Biochemist: The target is a bacterial methylated-DNA--protein-cysteine methyltransferase: MTARFESPIGRMSVTSSDQGLCYVGLPRANGRGLEGWRRRHAIEESHTVGGDSNREAIEQIVSFLDGRRERFDLALDLRGTPFQIEVYEAVASIPYGERLSYGAIADCIGRPAAVRAVGMANGANPLPLIIPCHRVVGKDGQLQGYSGGLGLKRKLLAMESASVTRQGAFL

The starting minibinder is: SDEERLKELRKIMIFLAKQMRRLLARILASDDDDDDDEVEKDEKEFARLMRYFMRIFKQFKEVAERFRRERQ

Here is the predicted structure of the unmutated complex.
Amino acid sequence: MTARFESPIGRMSVTSSDQGLCYVGLPRANGRGLEGWRRRHAIEESHTVGGDSNREAIEQIVSFLDGRRERFDLALDLRGTPFQIEVYEAVASIPYGERLSYGAIADCIGRPAAVRAVGMANGANPLPLIIPCHRVVGKDGQLQGYSGGLGLKRKLLAMESASVTRQGAFL
Amino acid sequence: SDEERLKELRKIMIFLAKQMRRLLARILASDDDDDDDEVEKDEKEFARLMRYFMRIFKQFKEVAERFRRERQ
Repeated sequence: MTARFESPIGRMSVTSSDQGLCYVGLPRANGRGLEGWRRRHAIEESHTVGGDSNREAIEQIVSFLDGRRERFDLALDLRGTPFQIEVYEAVASIPYGERLSYGAIADCIGRPAAVRAVGMANGANPLPLIIPCHRVVGKDGQLQGYSGGLGLKRKLLAMESASVTRQGAFL
Repeated sequence: SDEERLKELRKIMIFLAKQMRRLLARILASDDDDDDDEVEKDEKEFARLMRYFMRIFKQFKEVAERFRRERQ
């Protein structure tokens, strides 16, 4: 079941299965990304009347983009190769307001020689925002790519940094 | 160079330790009645970060030993 909605960053989409949220479409990447992802994973899109899981996901995504939420509490149907899943789990470990390099992710998953493959897996992330691929940056902090465009990646990182500063994490 | 590699690995270990301390503080401060699922998620996250830390630490030891031998 796919729902489309307006958000602070433009029109987005969410797709859910019976297992949970499986795809988030950013404004610039909608349509083609969803179709390719669906075919690669042989997903039977749920035609259930259940818009409730999509409604919850939409509410949390909008709240996140408004700076009112830092963590997501959603059932996920995350699919990918075993390597992709390792990358996504490591990326999901990056807290709000923090960043890691592609190389650091490769080191954490025990594959230090696989930095390029980590970047490719990070770019193929079906659940942007939820799995925070925008928090993965180049070694010197350079932004190397993002499915929603580098402008959006920059804005997300700036939003998260400003929120952490306002919270006053002293000591 | 091995010197640069040691600096990178040290930065990752410091980052992981910081996040593990934050998670532990959150787990210990939790109200069991309200946050069972959230605490379980935090505990799983802590275990994941510990696995990453141990991998990085192993690499750090190997590089550090090589670096010391090359300076002799």

All structures and effects on binding here are computed predictions, untested by experiment.

What happens with K to Q at position 18, R to K at 48 and R to Q at 55 in the binder?

Structural biologist: That design ranks far lower, so the start remains the running best. Originally, K18 on the first helix pairs with target E98. On the second helix, R48 lies against target E89, while R55 touches target I109 and hydrogen-bonds to the C108 backbone. The variant has no reliable placement, so its contacts are unknown.

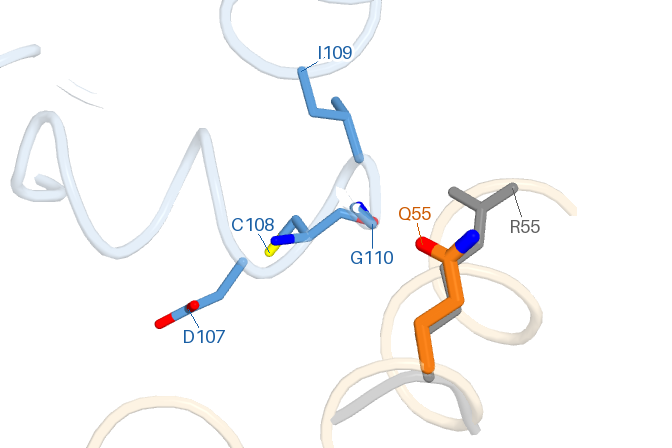
R to Q at position 55, overlaid on the earlier pose near target C108 and I109, with the old side chain gray, the new orange and the target blue. In every panel, a dashed line is a polar contact in that particular model; the text goes by what most predictions agree on, which may be fewer bonds.

Biochemist: And F to W at position 15, D to R at 37 and E to Q at 45?

Structural biologist: This is predicted to bind more tightly and becomes the running best. On the first helix, F15 rests against target E98 and L100; the larger W15 covers I94, P95 and L100 and hydrogen-bonds to E98. On the second helix, position 37 goes from no stable contact to grazing target D73, and the hydrogen bond from position 45 to target S93 now goes to its backbone. Broader packing and less negative charge plausibly suit this acidic surface, but no replacement is isolated.

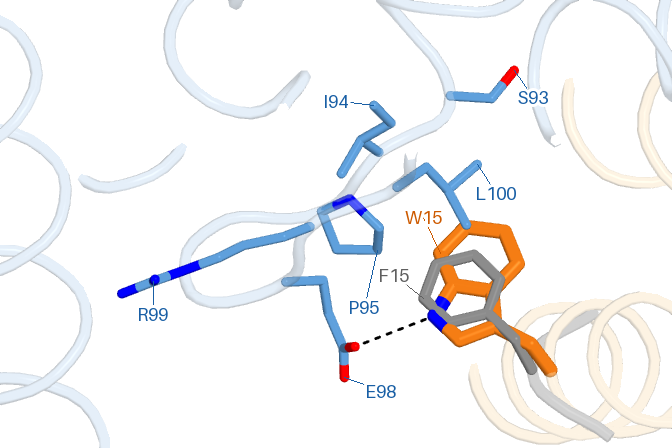
F to W at position 15, with target I94, P95, E98 and L100.

Biochemist: What about Y to M at position 52, R to K at 55 and F to Y at 67?

Structural biologist: The calculation disfavors them, and none is kept. All sit on the second helix. M52 still lies against target A90 and C108 but lacks tyrosine's hydrogen bond to the A90 backbone. K55 touches target I109 and G110 without arginine's bond to C108. Position 67 makes no lasting contact either way. Elsewhere, some packing is gained, but salt bridges to target K139 and R71 and the bond to S93 are lost.

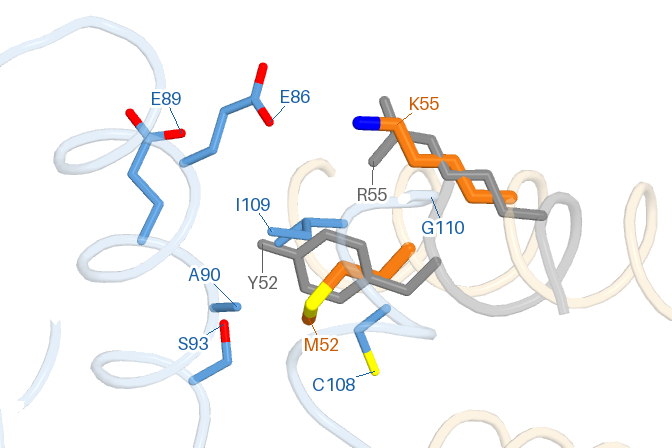
Y to M at position 52 and R to K at 55, with target A90, C108, I109 and G110.

Biochemist: How do Q to S at position 19, E to D at 38 and I to L at 56 fare?

Structural biologist: They rank lower and are dropped. Q19 rests on target P95, which the shorter S19 only brushes. D38 loses glutamate's salt bridge to target R71 yet stays near the negative D73. L56 retains contact with target D107, though binder Q59 loses its bond to that backbone. Shorter reach may contribute.

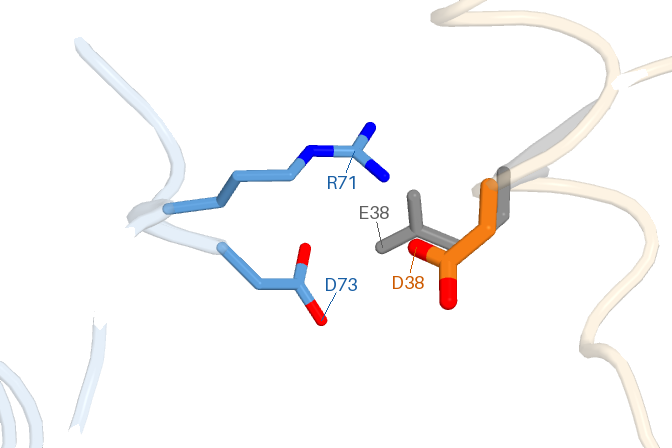
E to D at position 38, with target R71 and D73.

Biochemist: And E to T at position 38, Q to E at 45 and Y to L at 52?

Structural biologist: By the model, this is far less likely to bind, so the running best stands. No dependable complex emerges. The replaced residues supply a salt bridge to target R71 and backbone hydrogen bonds to S93 and A90, and any of these could matter.

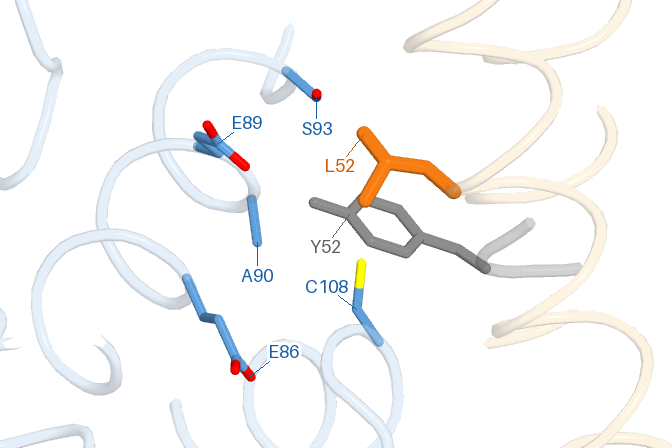
Y to L at position 52, with target A90 and C108.

Biochemist: What about R to T at position 48, Y to M at 52 and R to K at 55?

Structural biologist: The calculation favors this design, which becomes the running best. T48 lies against target E89, as arginine does. M52 and K55 again give up backbone bonds while contacting target A90, C108, I109 and G110. Elsewhere, binder R37 pairs with target E56, binder L49 meets target S93, and binder K41 trades its salt bridge with target D73 for a bond to the F72 backbone. The same replacements at 52 and 55 rank lower alongside Y67, so context seems to matter, though the contact at 48 doesn't explain why.

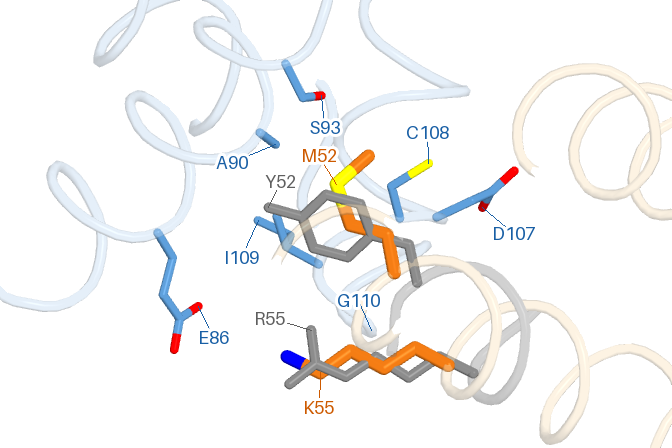
Y to M at position 52 and R to K at 55, with target A90, S93, C108 and I109.

Biochemist: And E to R at position 38, K to R at 55 and I to A at 56?

Structural biologist: Predicted binding is weaker, so none carries forward. R38 removes a like-charge pairing with target D73, and R55 keeps lysine's contacts. But A56 only skims target D107, whereas isoleucine fits against D107 and C108. That lost bulk may matter, as may the loss of the new contacts from binder R37, K41 and L49.

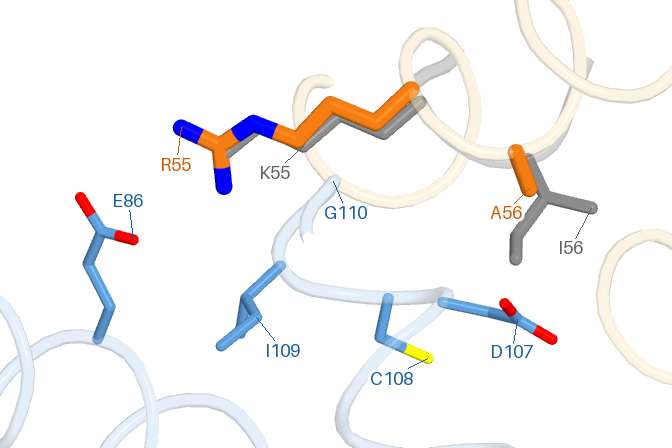
K to R at position 55 and I to A at 56, with target D107 through G110.

Biochemist: What comes of K to W at position 41, K to W at 55 and I to K at 56?

Structural biologist: The design ranks far lower and is discarded. It has no trustworthy pose. Bulky rings may fit poorly where the lysines meet target F72, I109 and G110, and a charge may not suit isoleucine's place against target C108.

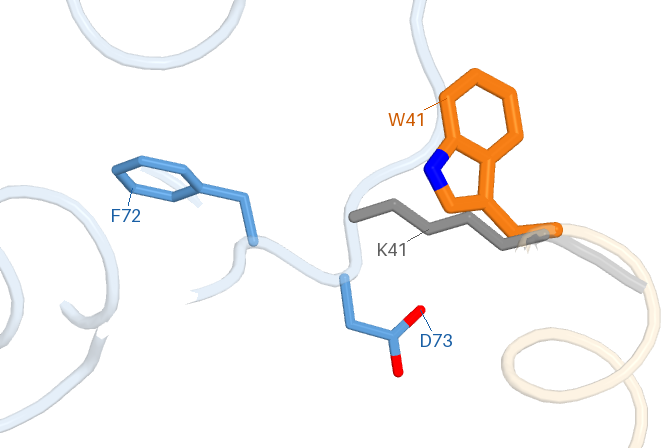
K to W at position 41, overlaid on the earlier pose near target F72 and D73.

Biochemist: And R to Y at position 26, R to Y at 37 and Q to Y at 59?

Structural biologist: These are strongly disfavored by the calculation and left behind. Y26 removes a like charge beside target R71 but hardly reaches it. Y37 forfeits arginine's salt bridges to target E56 and D73. Y59 keeps contact with target P112 but loses the D107 backbone bond. The lost polar interactions are a plausible cause.

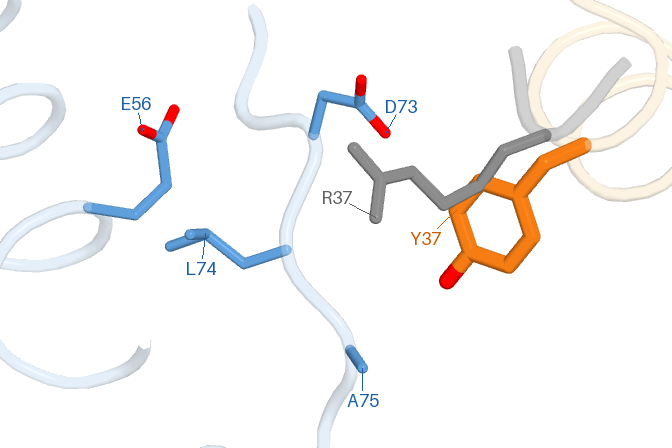
R to Y at position 37, with target E56, D73, L74 and A75.

Biochemist: How about E to D at position 8, R to E at 22 and K to R at 55?

Structural biologist: This is predicted to bind more weakly, leaving the running best unchanged. On the first helix, D8 gains a salt bridge to target K139, while reversing the charge at 22 breaks one to target E98. R55 contacts the same residues as lysine. New salt bridges elsewhere apparently don't compensate, and binder L49 also leaves target S93.

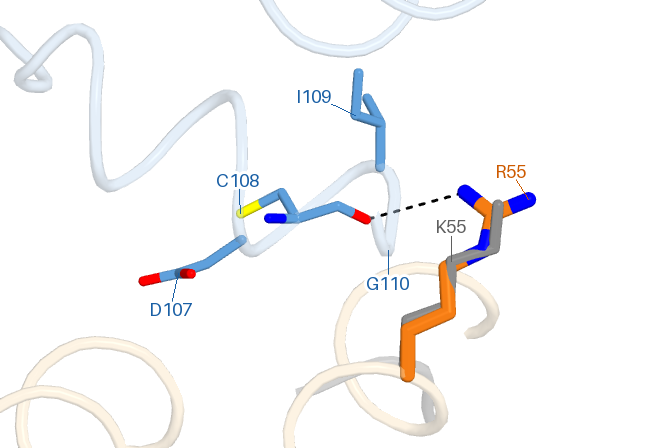
K to R at position 55, with target I109 and G110.

Biochemist: And R to N at position 26, K to I at 41 and Q to R at 59?

Structural biologist: That ranks lower and isn't kept. N26 loses contact with target R71. I41 has no side-chain donor to replace lysine's bond to target F72, and R59 gives up glutamine's hold on target D107 and P112. Those backbone bonds may be useful anchors.

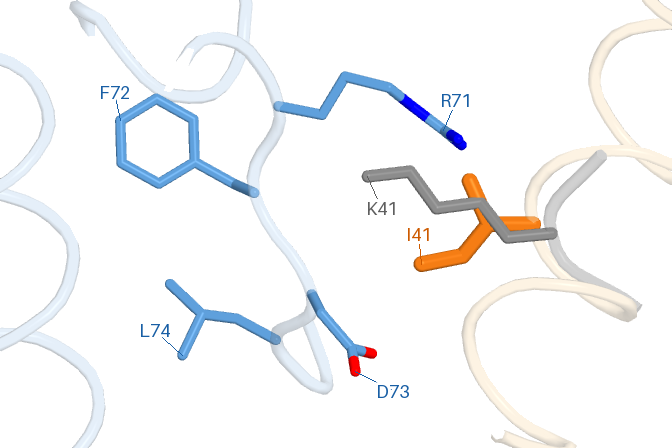
K to I at position 41, with target R71 through L74.

Biochemist: What about K to Q at position 41, I to E at 56 and Q to K at 59?

Structural biologist: Binding is far less likely, by the model, and the running best stays. No convincing pose shows whether the bonds to target F72 and D107 survive. Glutamate at binder position 56 would put a negative charge beside target D107, which may repel it.

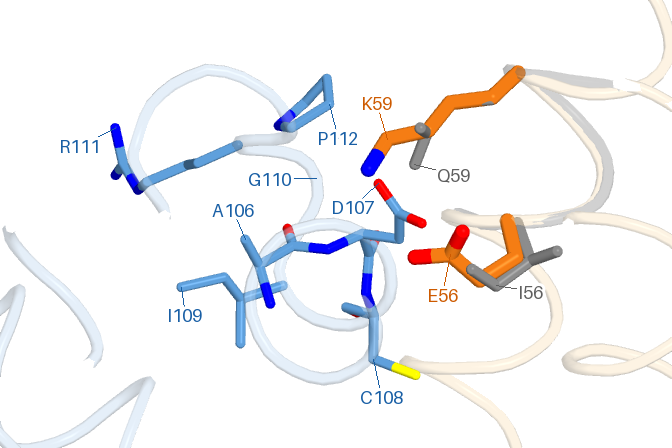
I to E at position 56 and Q to K at 59, overlaid on the earlier pose near target D107, C108 and P112.

Biochemist: And Q to L at position 19, D to S at 42 and M to Q at 52?

Structural biologist: The calculation strongly disfavors this design, so it is dropped. Its placement is uncertain. In the running best, Q19 meets target P95 and D42 pairs with target R71. Serine lacks that charge, and glutamine may be too polar for methionine's spot on target A90 and C108.

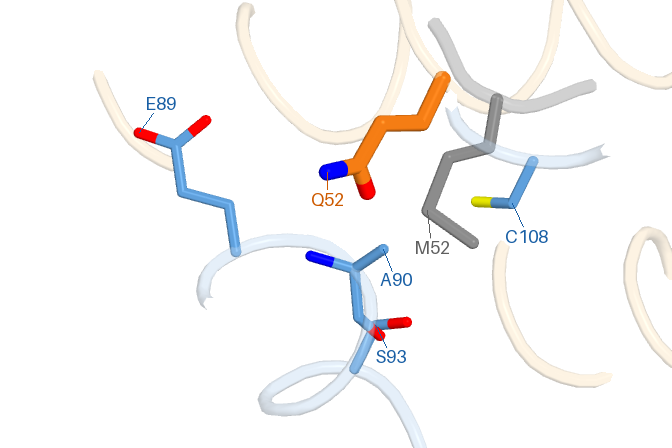
M to Q at position 52, with target A90 and C108.

Biochemist: How do L to M at position 16, D to Y at 42 and M to L at 52 fare?

Structural biologist: They rank far lower and aren't retained. Again the pose is unresolved. L16 only grazes target C108 beforehand. Tyrosine removes the charge facing target R71, and branched leucine may fit against target A90 less well than flexible methionine, but these effects can't be separated.

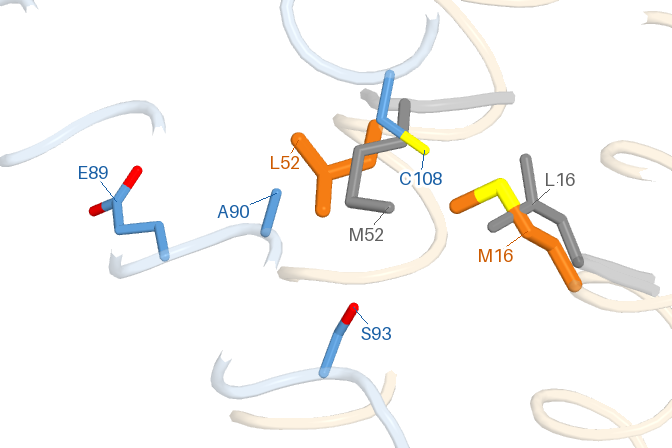
M to L at position 52 and L to M at 16, with target A90, S93 and C108.

Biochemist: And K to Y at position 18, Q to S at 45 and R to G at 51?

Structural biologist: Much weaker binding is predicted, so the running best holds. Position 18 swaps a faint contact with target L171 for one with F170. S45 loses glutamine's packing and hydrogen bond at target S93. G51 loses a glancing contact with target E89 and may destabilize the second helix. Binder R22 also loses its salt bridge to target E98.

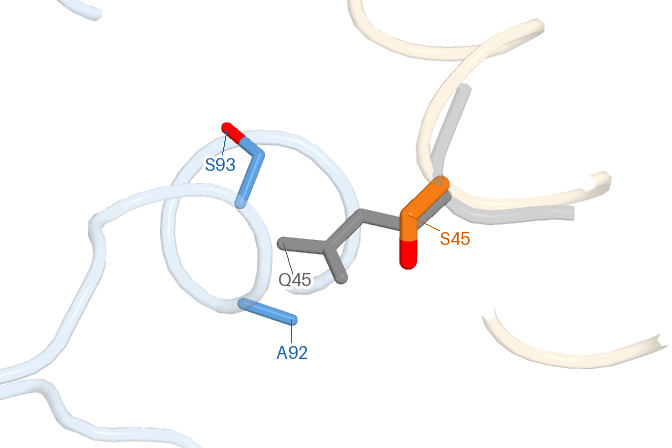
Q to S at position 45, with target A92 and S93.

Biochemist: What about Q to Y at position 19, M to R at 52 and I to N at 56?

Structural biologist: This ranks far lower and is set aside. With no credible pose, I can only infer that tyrosine may crowd target P95, and that charged or polar side chains poorly replace the hydrophobic ones around target A90 and C108.

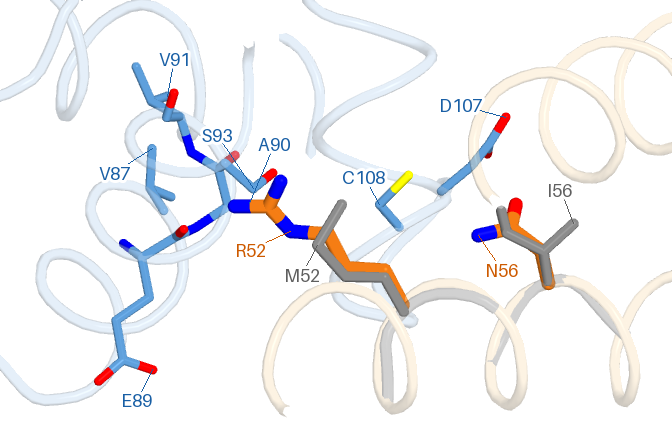
M to R at position 52 and I to N at 56, overlaid on the earlier pose near target A90, D107 and C108.

Biochemist: Which design is best overall?

Structural biologist: The one carrying W15, R37, Q45, T48, M52 and K55. It ranks far higher than the start, with a confidently predicted interface: SDEERLKELRKIMIWLAKQMRRLLARILASDDDDDDREVEKDEKQFATLMRMFMKIFKQFKEVAERFRRERQ

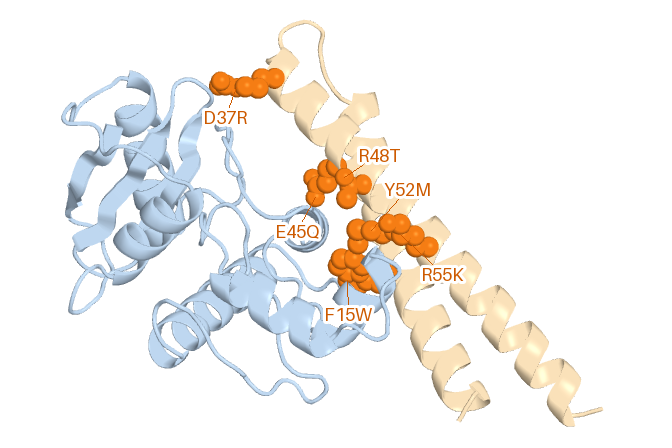
The whole final complex, with the target pale blue, the binder pale orange and side chains that differ from the start as orange spheres.

Biochemist: What does this target want from a binder?

Structural biologist: The predictions favor a large aromatic at binder position 15 against target P95 and L100, and hydrophobic M52 and I56 around target A90 and C108. They favor complementary charges, with binder R5, R22 and R37 facing target D107, E98 and the E56/D73 pair respectively, and binder D42 facing target R71. Binder K41, Q45 and Q59 supply hydrogen-bonding groups long enough to reach the target backbone at F72, S93 and D107.

Because the replacements come in groups, each preference is an inference. The calculation disfavors designs that shrink position 56 or make it polar, put leucine, glutamine or arginine at 52, shorten 45, or remove the matching charges at 22, 37 or 42.